# Side-chain changes in a minibinder against a DUF4288 domain

The target is a DUF4288 domain-containing protein from Mycobacteriales.

Target sequence: MEPYVGIVVMELAKKSSSSAQSFFREDFYIVYAESEEKARERVEAMANEQADGEDVKVRHIVDVAPALYGYVDRDCDLYSRHFANLEDYERFEMKLGGTDPLAD

Starting minibinder: SALDYFIAGFGRFASQFKNPGYKFAFFQQESLVRRIKEALESGDEREARRTARELLDISEHILKNYGHKLSREEVNLQREAAEYARRYLAQ

A model of the two together, with the target as the first chain:
């Protein structure tokens, strides 16, 4: 399995009054998959789950491409060694949804 | 400061990429530099060193494997960040 980055645009509920406009959030997803096609499927599934949980809408799955760097790997290049355990959960939650990596 | 320079540079280049892999990698580097800055401001030397090691590893990896696909300015930023991290870790 290899790491992929997916970019998803979310449409957030309007916050203003009678002339309210939707606003949008660009979310980055890191997924481990056997191929770009499988990575896209995982990104879509995670984005839909996130959107349901936050009462926002998935507007677009913009693109999915291989990651340049193995995010959890300091000493190991294998996704399953570090991702299949608690470290994967930690990395996954940090990079998806509610926490914007750019804000930190 | 040097850290503010890296934050601005990584953020600017990240915004310019369309490819999700490059875009995310540069945004992650911006985030790492912000974490180093915050750790130093709070006196958390262990966190600063751990984060600097991560930044160094990423910068060296990008230079080695993707440097030929980056602009001169992008490569220079990666080299400068790696050198900063290297110097900090040598202390």
């Amino acid at each position: 399995m290899e790491p992929y980055v997916g970019i998803v645009v979310m449409e957030l509920a309007k916050k203003s009054s009678s002339s309210a406009q939707s606003f949008f959030r660009e979310d980055f997803y890191i997924v481990y998959a056997e191929s770009e096609e499988k990575a896209r499927e995982r990104v879509e599934a995670m984005a839909n789950e996130q959107a349901d949980g936050e009462d926002v809408k998935v507007r677009h799955i913009v693109d999915v491409a291989p990651a340049l760097y193995g995010y959890v790997d300091r000493d190991c290049d294998l996704y399953s060694r570090h991702f299949a355990n608690l470290e994967d959960y930690e990395r996954f939650e940090m990079k998806l949804g509610g926490t914007d990596p750019l804000a930190d | 400061s040097a850290l503010d320079y890296f934050i601005a540079g990584f953020g600017r280049f990240a915004s310019q990429f369309k490819n999700p892999g490059y875009k995310f990698a540069f945004f992650q580097q911006e985030s790492l530099v912000r974490r180093i800055k915050e750790a130093l401001e709070s006196g958390d030397e262990r966190e600063a060193r751990r984060t600097a090691r991560e930044l160094l590893d990423i910068s060296e990896h990008i230079l080695k494997n993707y440097g030929h696909k980056l602009s001169r300015e992008e490569v220079n930023l990666q080299r400068e960040a790696a050198e900063y991290a290297r110097r900090y870790l040598a202390q």

All structures and outcomes here are computed predictions, and none has been checked by experiment.

## 1. K23→R/L40→I

The mutant K23→R/L40→I is a poorer predicted binder than its parent, the starting design. In the parent, K23 on binder helix 2 rests against target F28. Arginine keeps that contact, and its broad guanidinium group forms salt bridges with target E26 and E93, but it also comes near the like charge of target R81. Binder position 40, further along the helix, makes no lasting contact with either side chain.

Charge repulsion may offset the salt bridges, or the β-branched isoleucine may suit the helix less well than leucine. This mutant cannot separate the two possibilities, and the parent is kept.

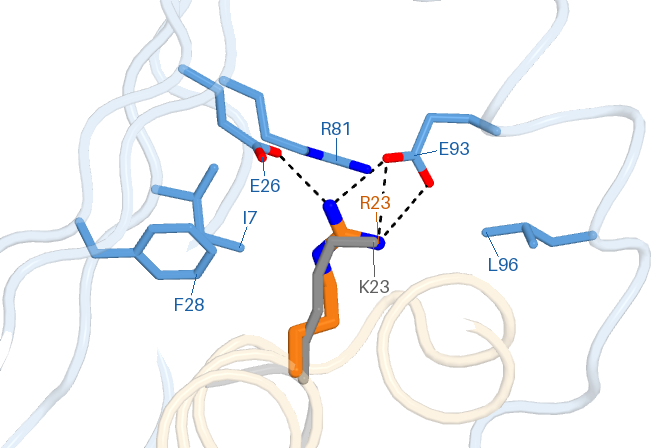
K23→R near target E26, F28, R81 and E93, with the old binder overlaid on the new pose, the old side chain in gray, the new one in orange and target residues in blue. Throughout, dashed lines are the polar contacts of just the one model drawn; only those that persist from model to model count as bonds in the text.

## 2. I62→V/Y66→H

With I62→V/Y66→H, the design is far inferior by the score. Both positions lie on binder helix 3. Y66 leans on target L68 and histidine does the same, while neither isoleucine nor valine at 62 steadily touches the target.

The contacts therefore do not explain the loss. A smaller, more polar ring may cover the leucine less well, or valine may weaken the binder's own packing. Neither change is retained.

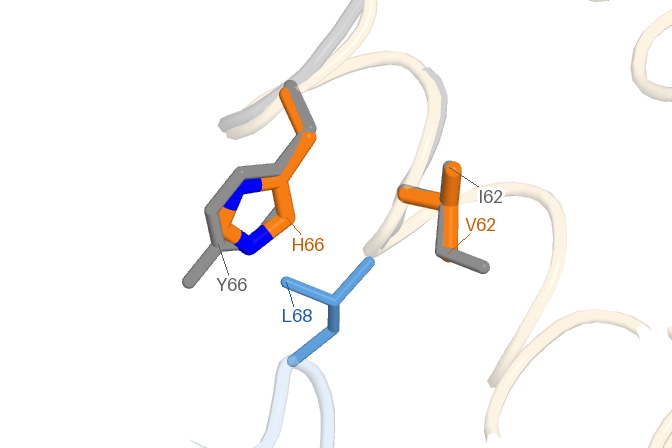
Y66→H and I62→V with target L68, the old binder overlaid on the new pose.

## 3. K23→R/F27→Y

Combining K23→R/F27→Y gives a better predicted binder. Binder R23 again pairs with target E26 and E93 and remains close to target R81, and it now lies against M94 as well as F28. One helical turn away, binder F27 touches only target F28 in the parent. Tyrosine preserves this aromatic contact, extends to target Y79 and R81, and forms a hydrogen bond with R81.

A ring with a hydroxyl tip plausibly suits a surface where aromatic and charged groups meet. Since R23 appears in both this mutant and mutant 1, its partner change evidently matters, although neither R23 nor Y27 is tested alone. Both are carried into the new parent.

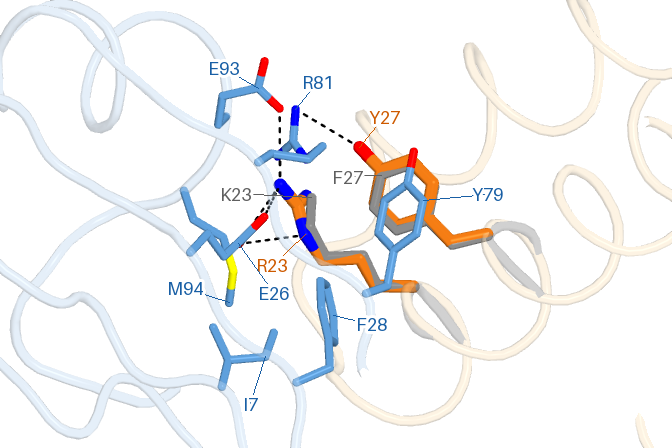
K23→R and F27→Y among target E26, F28, Y79, R81, E93 and M94, the old binder overlaid on the new pose.

## 4. Q28→I/H61→Y

The pair Q28→I/H61→Y is much inferior by the score, and the complex can no longer be modelled reliably. In the parent, binder Q28 on helix 2 lies against target Y71. Binder H61 on helix 3 contacts target Y69 and hydrogen-bonds to the backbone of target L68.

Tyrosine is longer than histidine and probably cannot place its polar group where the imidazole nitrogen sits. Isoleucine, branched close to the backbone, may also fit poorly against Y71. Either could be responsible, and the parent stands.

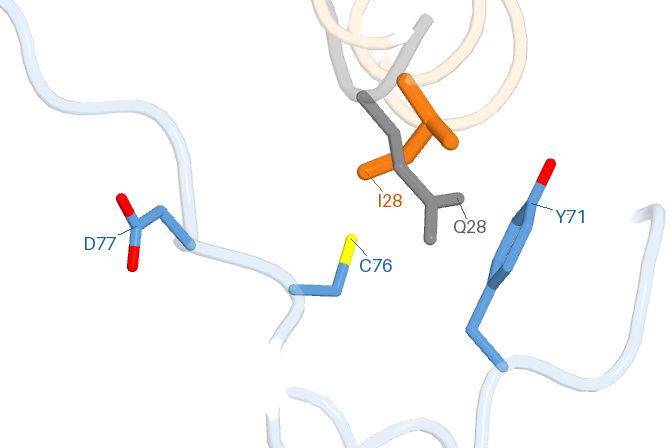
Q28→I beside target Y71, C76 and D77.

## 5. P20→N/Q28→E

Predicted binding is far poorer for P20→N/Q28→E, which has no dependable placement on the target. The parent's P20, near the start of helix 2, nestles against target V5, I7, D63, V64 and A65. Proline offers this mostly nonpolar strand surface a compact hydrocarbon ring.

Asparagine would bring a polar amide to the same patch and free the backbone from proline's constraint. Glutamate at binder position 28 would put a charge against target Y71. Both are reasonable suspects, and both changes are discarded.

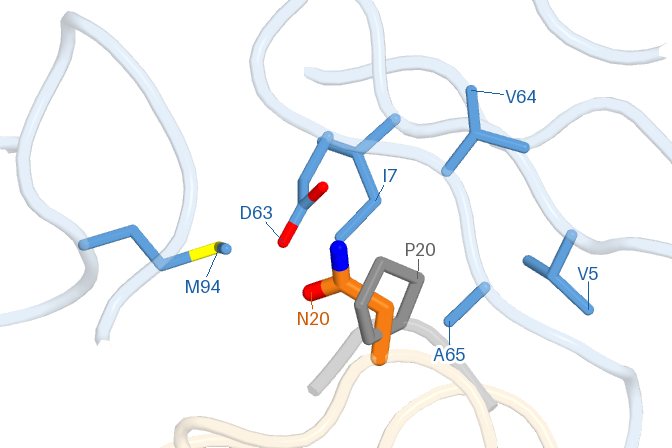
P20→N near target V5, I7, D63, V64, A65 and M94, the mutant overlaid on the parent's pose.

## 6. G21→E/R50→N/Y66→H

The triple mutant G21→E/R50→N/Y66→H is a much poorer predicted binder, with an uncertain docking position. Binder G21 on helix 2 only grazes target V5, A65, P66, A67 and L68. So close an approach suggests there is little room for a side chain, especially a long, charged one.

R50→N on helix 3 removes a positive charge near target R74, which might be expected to help, but no benefit is visible in this combination. Y66→H alters the contact with target L68, as in mutant 2. The parent is unchanged.

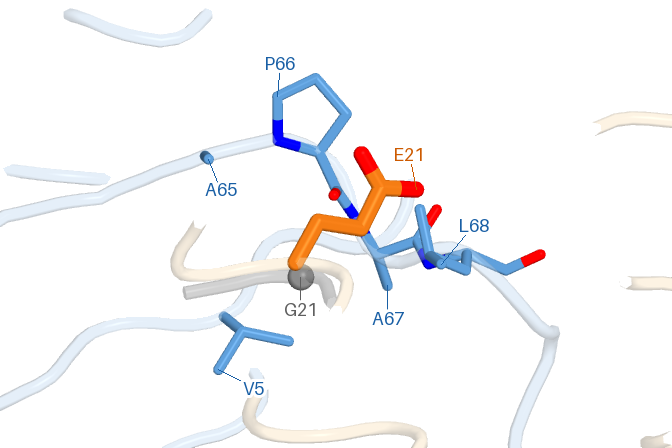
G21→E against target V5 and A65 to L68, the mutant overlaid on the parent's pose.

## 7. G9→A/Q28→F/S31→K

G9→A/Q28→F/S31→K is superior to the parent by the score. Phenylalanine at binder position 28 keeps the contact with target Y71 and offers it a flat aromatic face, which may suit it better than the isoleucine or glutamate tried earlier. Binder S31 has no steady partner, whereas the longer lysine lies along target Y79 and hydrogen-bonds to the backbone of target L78. Binder F24, itself unchanged, also gains a contact with L78.

Alanine at position 9 in helix 1 makes no regular contact with the target, though it may stabilize the helix relative to glycine. The gain cannot be assigned to any single change, and all three pass into the new parent.

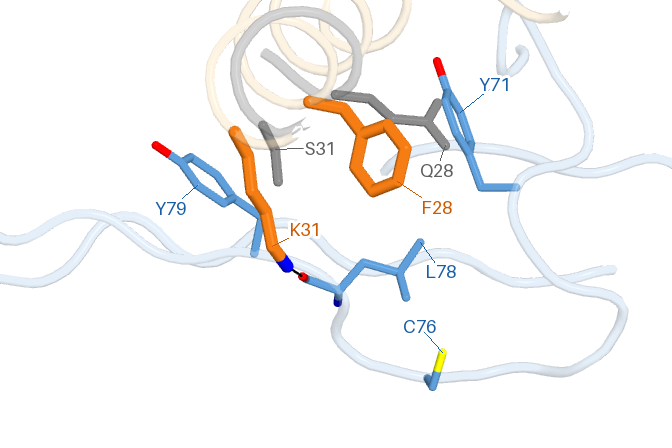
Q28→F and S31→K with target Y71, C76, L78 and Y79.

## 8. K64→E/Q78→L

The changes K64→E/Q78→L yield a far poorer predicted binder, for which no trustworthy complex emerges. Neither binder K64 on helix 3 nor binder Q78 on helix 4 consistently touches the target in the parent, so the contacts offer no explanation.

One change reverses a charge, and the other replaces a polar side chain with a hydrophobic one. They may act through the binder's fold or its overall electrostatics. The parent is retained.

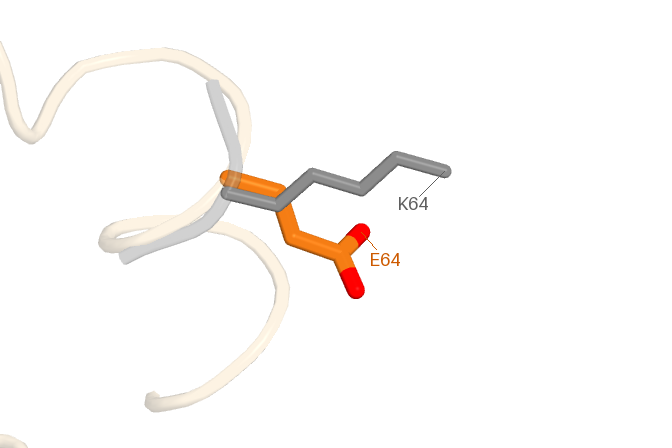
K64→E in the mutant overlaid on the parent's pose, with no target residue near enough to be drawn.

## 9. F24→L/V33→A/L40→I

By the score, F24→L/V33→A/L40→I is greatly inferior, and its binding mode is unresolved. Binder F24 sits at the center of the interface, where its ring meets target V5, F28, I30, Y71, L78 and Y79. Leucine is also hydrophobic, but it is smaller and lacks a flat face for the surrounding aromatic rings, so it may leave the site underfilled.

Binder V33 and L40 have no stable target contacts, although changing them could disturb helix 2. None of the changes is kept.

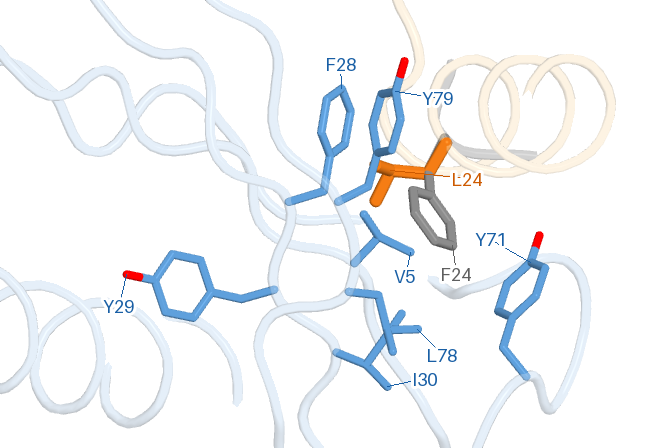
F24→L among target V5, F28, I30, Y71, L78 and Y79, the mutant overlaid on the parent's pose.

## 10. F24→L/K64→E

F24→L/K64→E is likewise a far poorer predicted binder, with no convincing docked structure. The central binder ring is again removed from between target F28, I30 and Y71, this time with V33 and L40 intact. That points toward position 24, but K64→E also occurs in mutant 8 and could contribute. The parent stays.

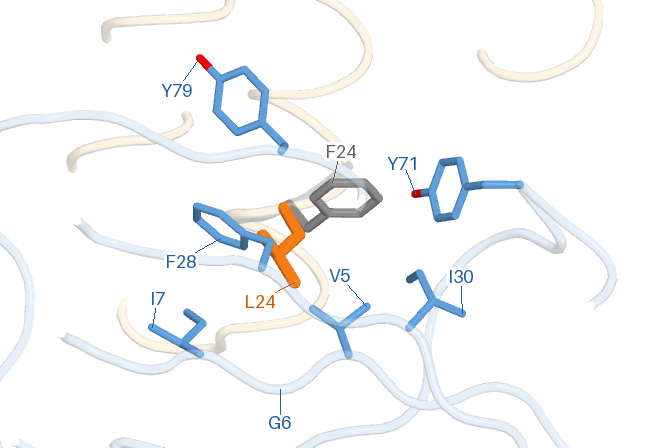
F24→L near target V5, I7, F28, I30, Y71 and Y79, the mutant overlaid on the parent's pose.

## 11. F24→L/E83→R

The mutant F24→L/E83→R is markedly inferior by the score and cannot be positioned with confidence. Binder E83 on helix 4 has no steady partner on the target, so any effect of reversing its charge is probably indirect. Losing the broad hydrophobic contact of binder F24 is the simpler explanation, and the mutant is set aside.

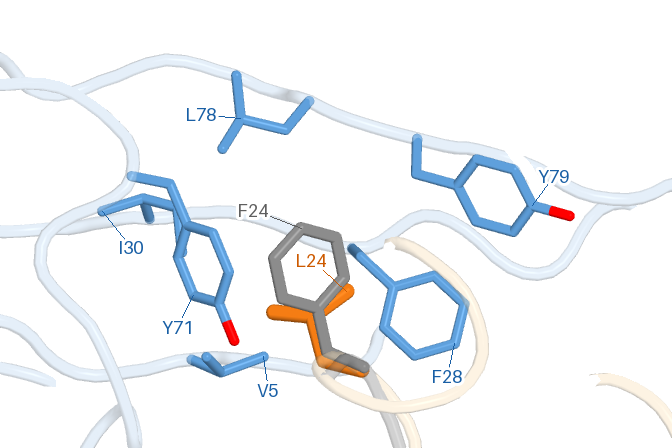
F24→L with target V5, F28, I30, Y71, L78 and Y79, the mutant overlaid on the parent's pose.

## 12. F24→L/V33→A/E74→Q

For F24→L/V33→A/E74→Q, predicted binding is much poorer and the model of the complex is unreliable. E74→Q neutralizes a residue on binder helix 4 that, like binder V33, does not steadily meet the target. Exchanging the L40→I of mutant 9 for this mild change brings no rescue, consistent with a cost from one or both shared changes. The parent remains in place.

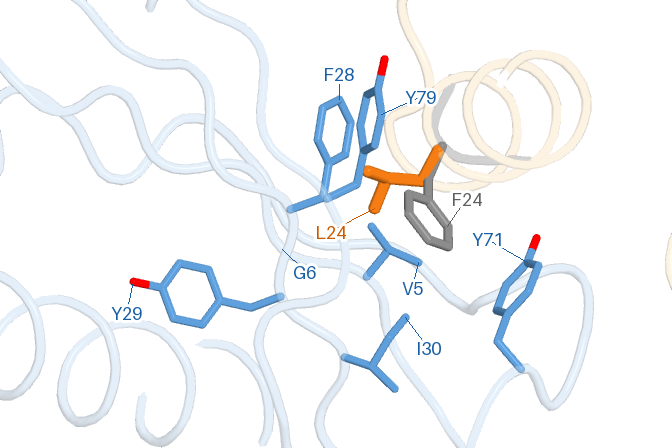
F24→L beside target V5, F28, Y29, I30, Y71 and Y79, the mutant overlaid on the parent's pose.

## 13. F24→L/Q78→L

Pairing F24→L/Q78→L produces a far poorer predicted binder with no well-defined position on the target. The leucine at binder position 78 replaces a residue without lasting target contacts, so it is unlikely to make up for the ring lost at 24. Because Q78→L also occurs in mutant 8, it may carry a cost of its own. Neither change is adopted.

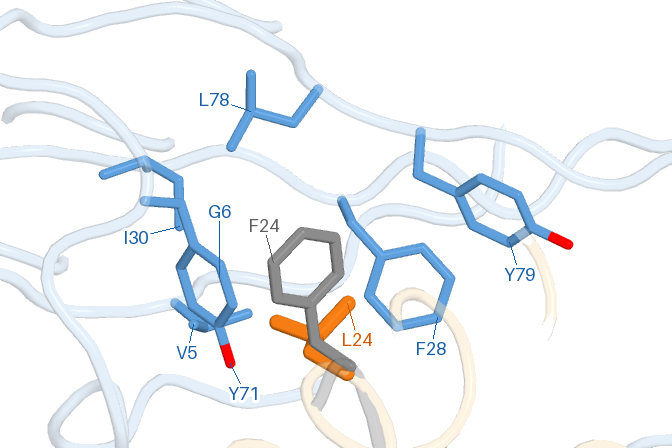
F24→L surrounded by target V5, F28, I30, Y71, L78 and Y79, the mutant overlaid on the parent's pose.

## 14. F24→L/Q78→L/E83→R

F24→L/Q78→L/E83→R proves far inferior by the score, again without a credible complex. It unites the helix 4 changes of mutants 11 and 13, both at binder positions lacking steady target contacts. Together they show no sign of compensating for the smaller side chain at 24, and the parent is kept.

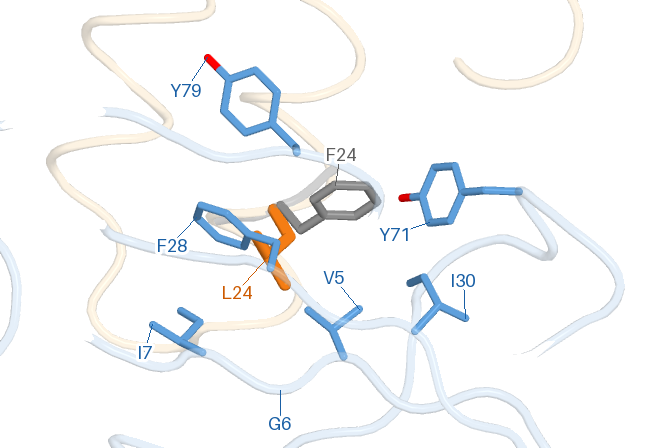
F24→L close to target V5, G6, I7, F28, I30, Y71 and Y79, the mutant overlaid on the parent's pose.

## 15. F24→L/L40→I/K69→E

With F24→L/L40→I/K69→E, the design is a much poorer predicted binder whose placement is in doubt. Neither binder L40 nor K69, on helix 3, regularly contacts the target, leaving F24→L as the only direct interface change.

Leucine at 24 accompanies a large loss with every set of partners tried. It is never tested alone, but the pattern strongly suggests that this site favors the aromatic ring. The parent is not replaced.

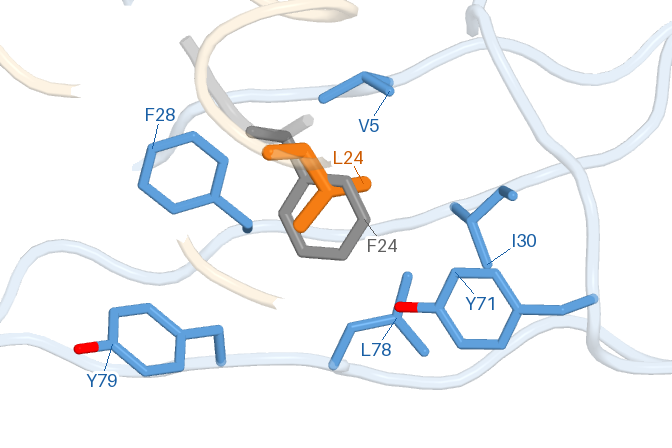
F24→L and the neighboring target residues V5, F28, I30, Y71, L78 and Y79.

## 16. K18→E/I58→M/Y66→H

The combination K18→E/I58→M/Y66→H is far inferior by the score, and no secure docking is found. In the parent, binder K18, in the loop before helix 2, lies against target E93 and hydrogen-bonds to its backbone. Glutamate would lose the side-chain donor and set a negative charge beside an acidic residue.

Binder I58 on helix 3 contacts target Y69 and Y71, which the more flexible methionine may fit less snugly. Y66→H again changes the ring against target L68. All three touch the interface, so the cause is unresolved, and the parent is retained.

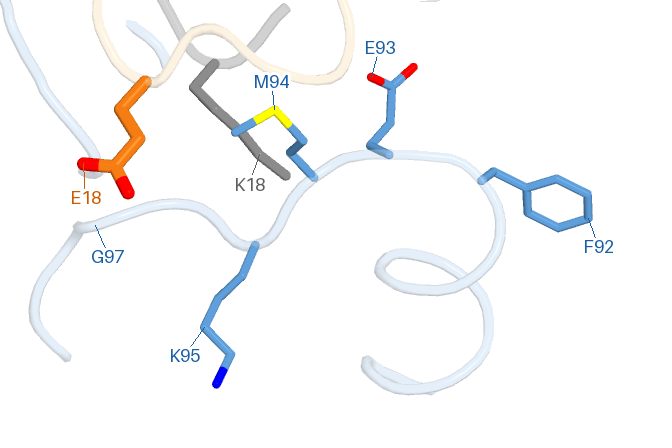
K18→E near target F92, E93, M94 and K95.

## The best design and what the target favors

The best design is mutant 7, which carries G9→A/K23→R/F27→Y/Q28→F/S31→K. Its interface is modelled with confidence, and it is a far better predicted binder than the starting design.

Final sequence: SALDYFIAAFGRFASQFKNPGYRFAFYFQEKLVRRIKEALESGDEREARRTARELLDISEHILKNYGHKLSREEVNLQREAAEYARRYLAQ

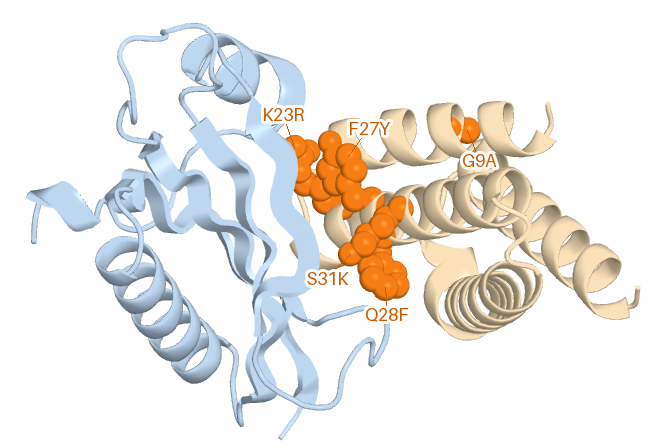
The whole final complex, with the target in pale blue, the binder in pale orange and the side chains that differ from the start as orange spheres.

The predictions favor an interface built on binder helix 2. Its center is phenylalanine at 24, set among target V5, F28, I30, Y71, L78 and Y79. Proline at 20 and glycine at 21 suit the close approach to the target around V5 and A65. Tyrosine at 27 combines aromatic packing with a hydrogen bond to target R81, and phenylalanine at 28 meets target Y71.

Around this center, the favored design places long, basic side chains: binder K18 at target E93, R23 at target E26 and E93, and K31 reaching the backbone of target L78. The target loop containing L68, Y69 and Y71 is covered by binder Y22, A25, I58, H61 and Y66, with H61 supplying a backbone hydrogen bond.

The predictions argue most consistently against leucine at binder position 24, followed by histidine at 66. More tentatively, they disfavor asparagine at 20, glutamate at 18, 21 or 28, isoleucine at 28 and tyrosine at 61. Because the changes are always made in groups, each of these preferences is an inference. Positions away from the interface also call for care, since changes there alone can be enough to undo the predicted complex.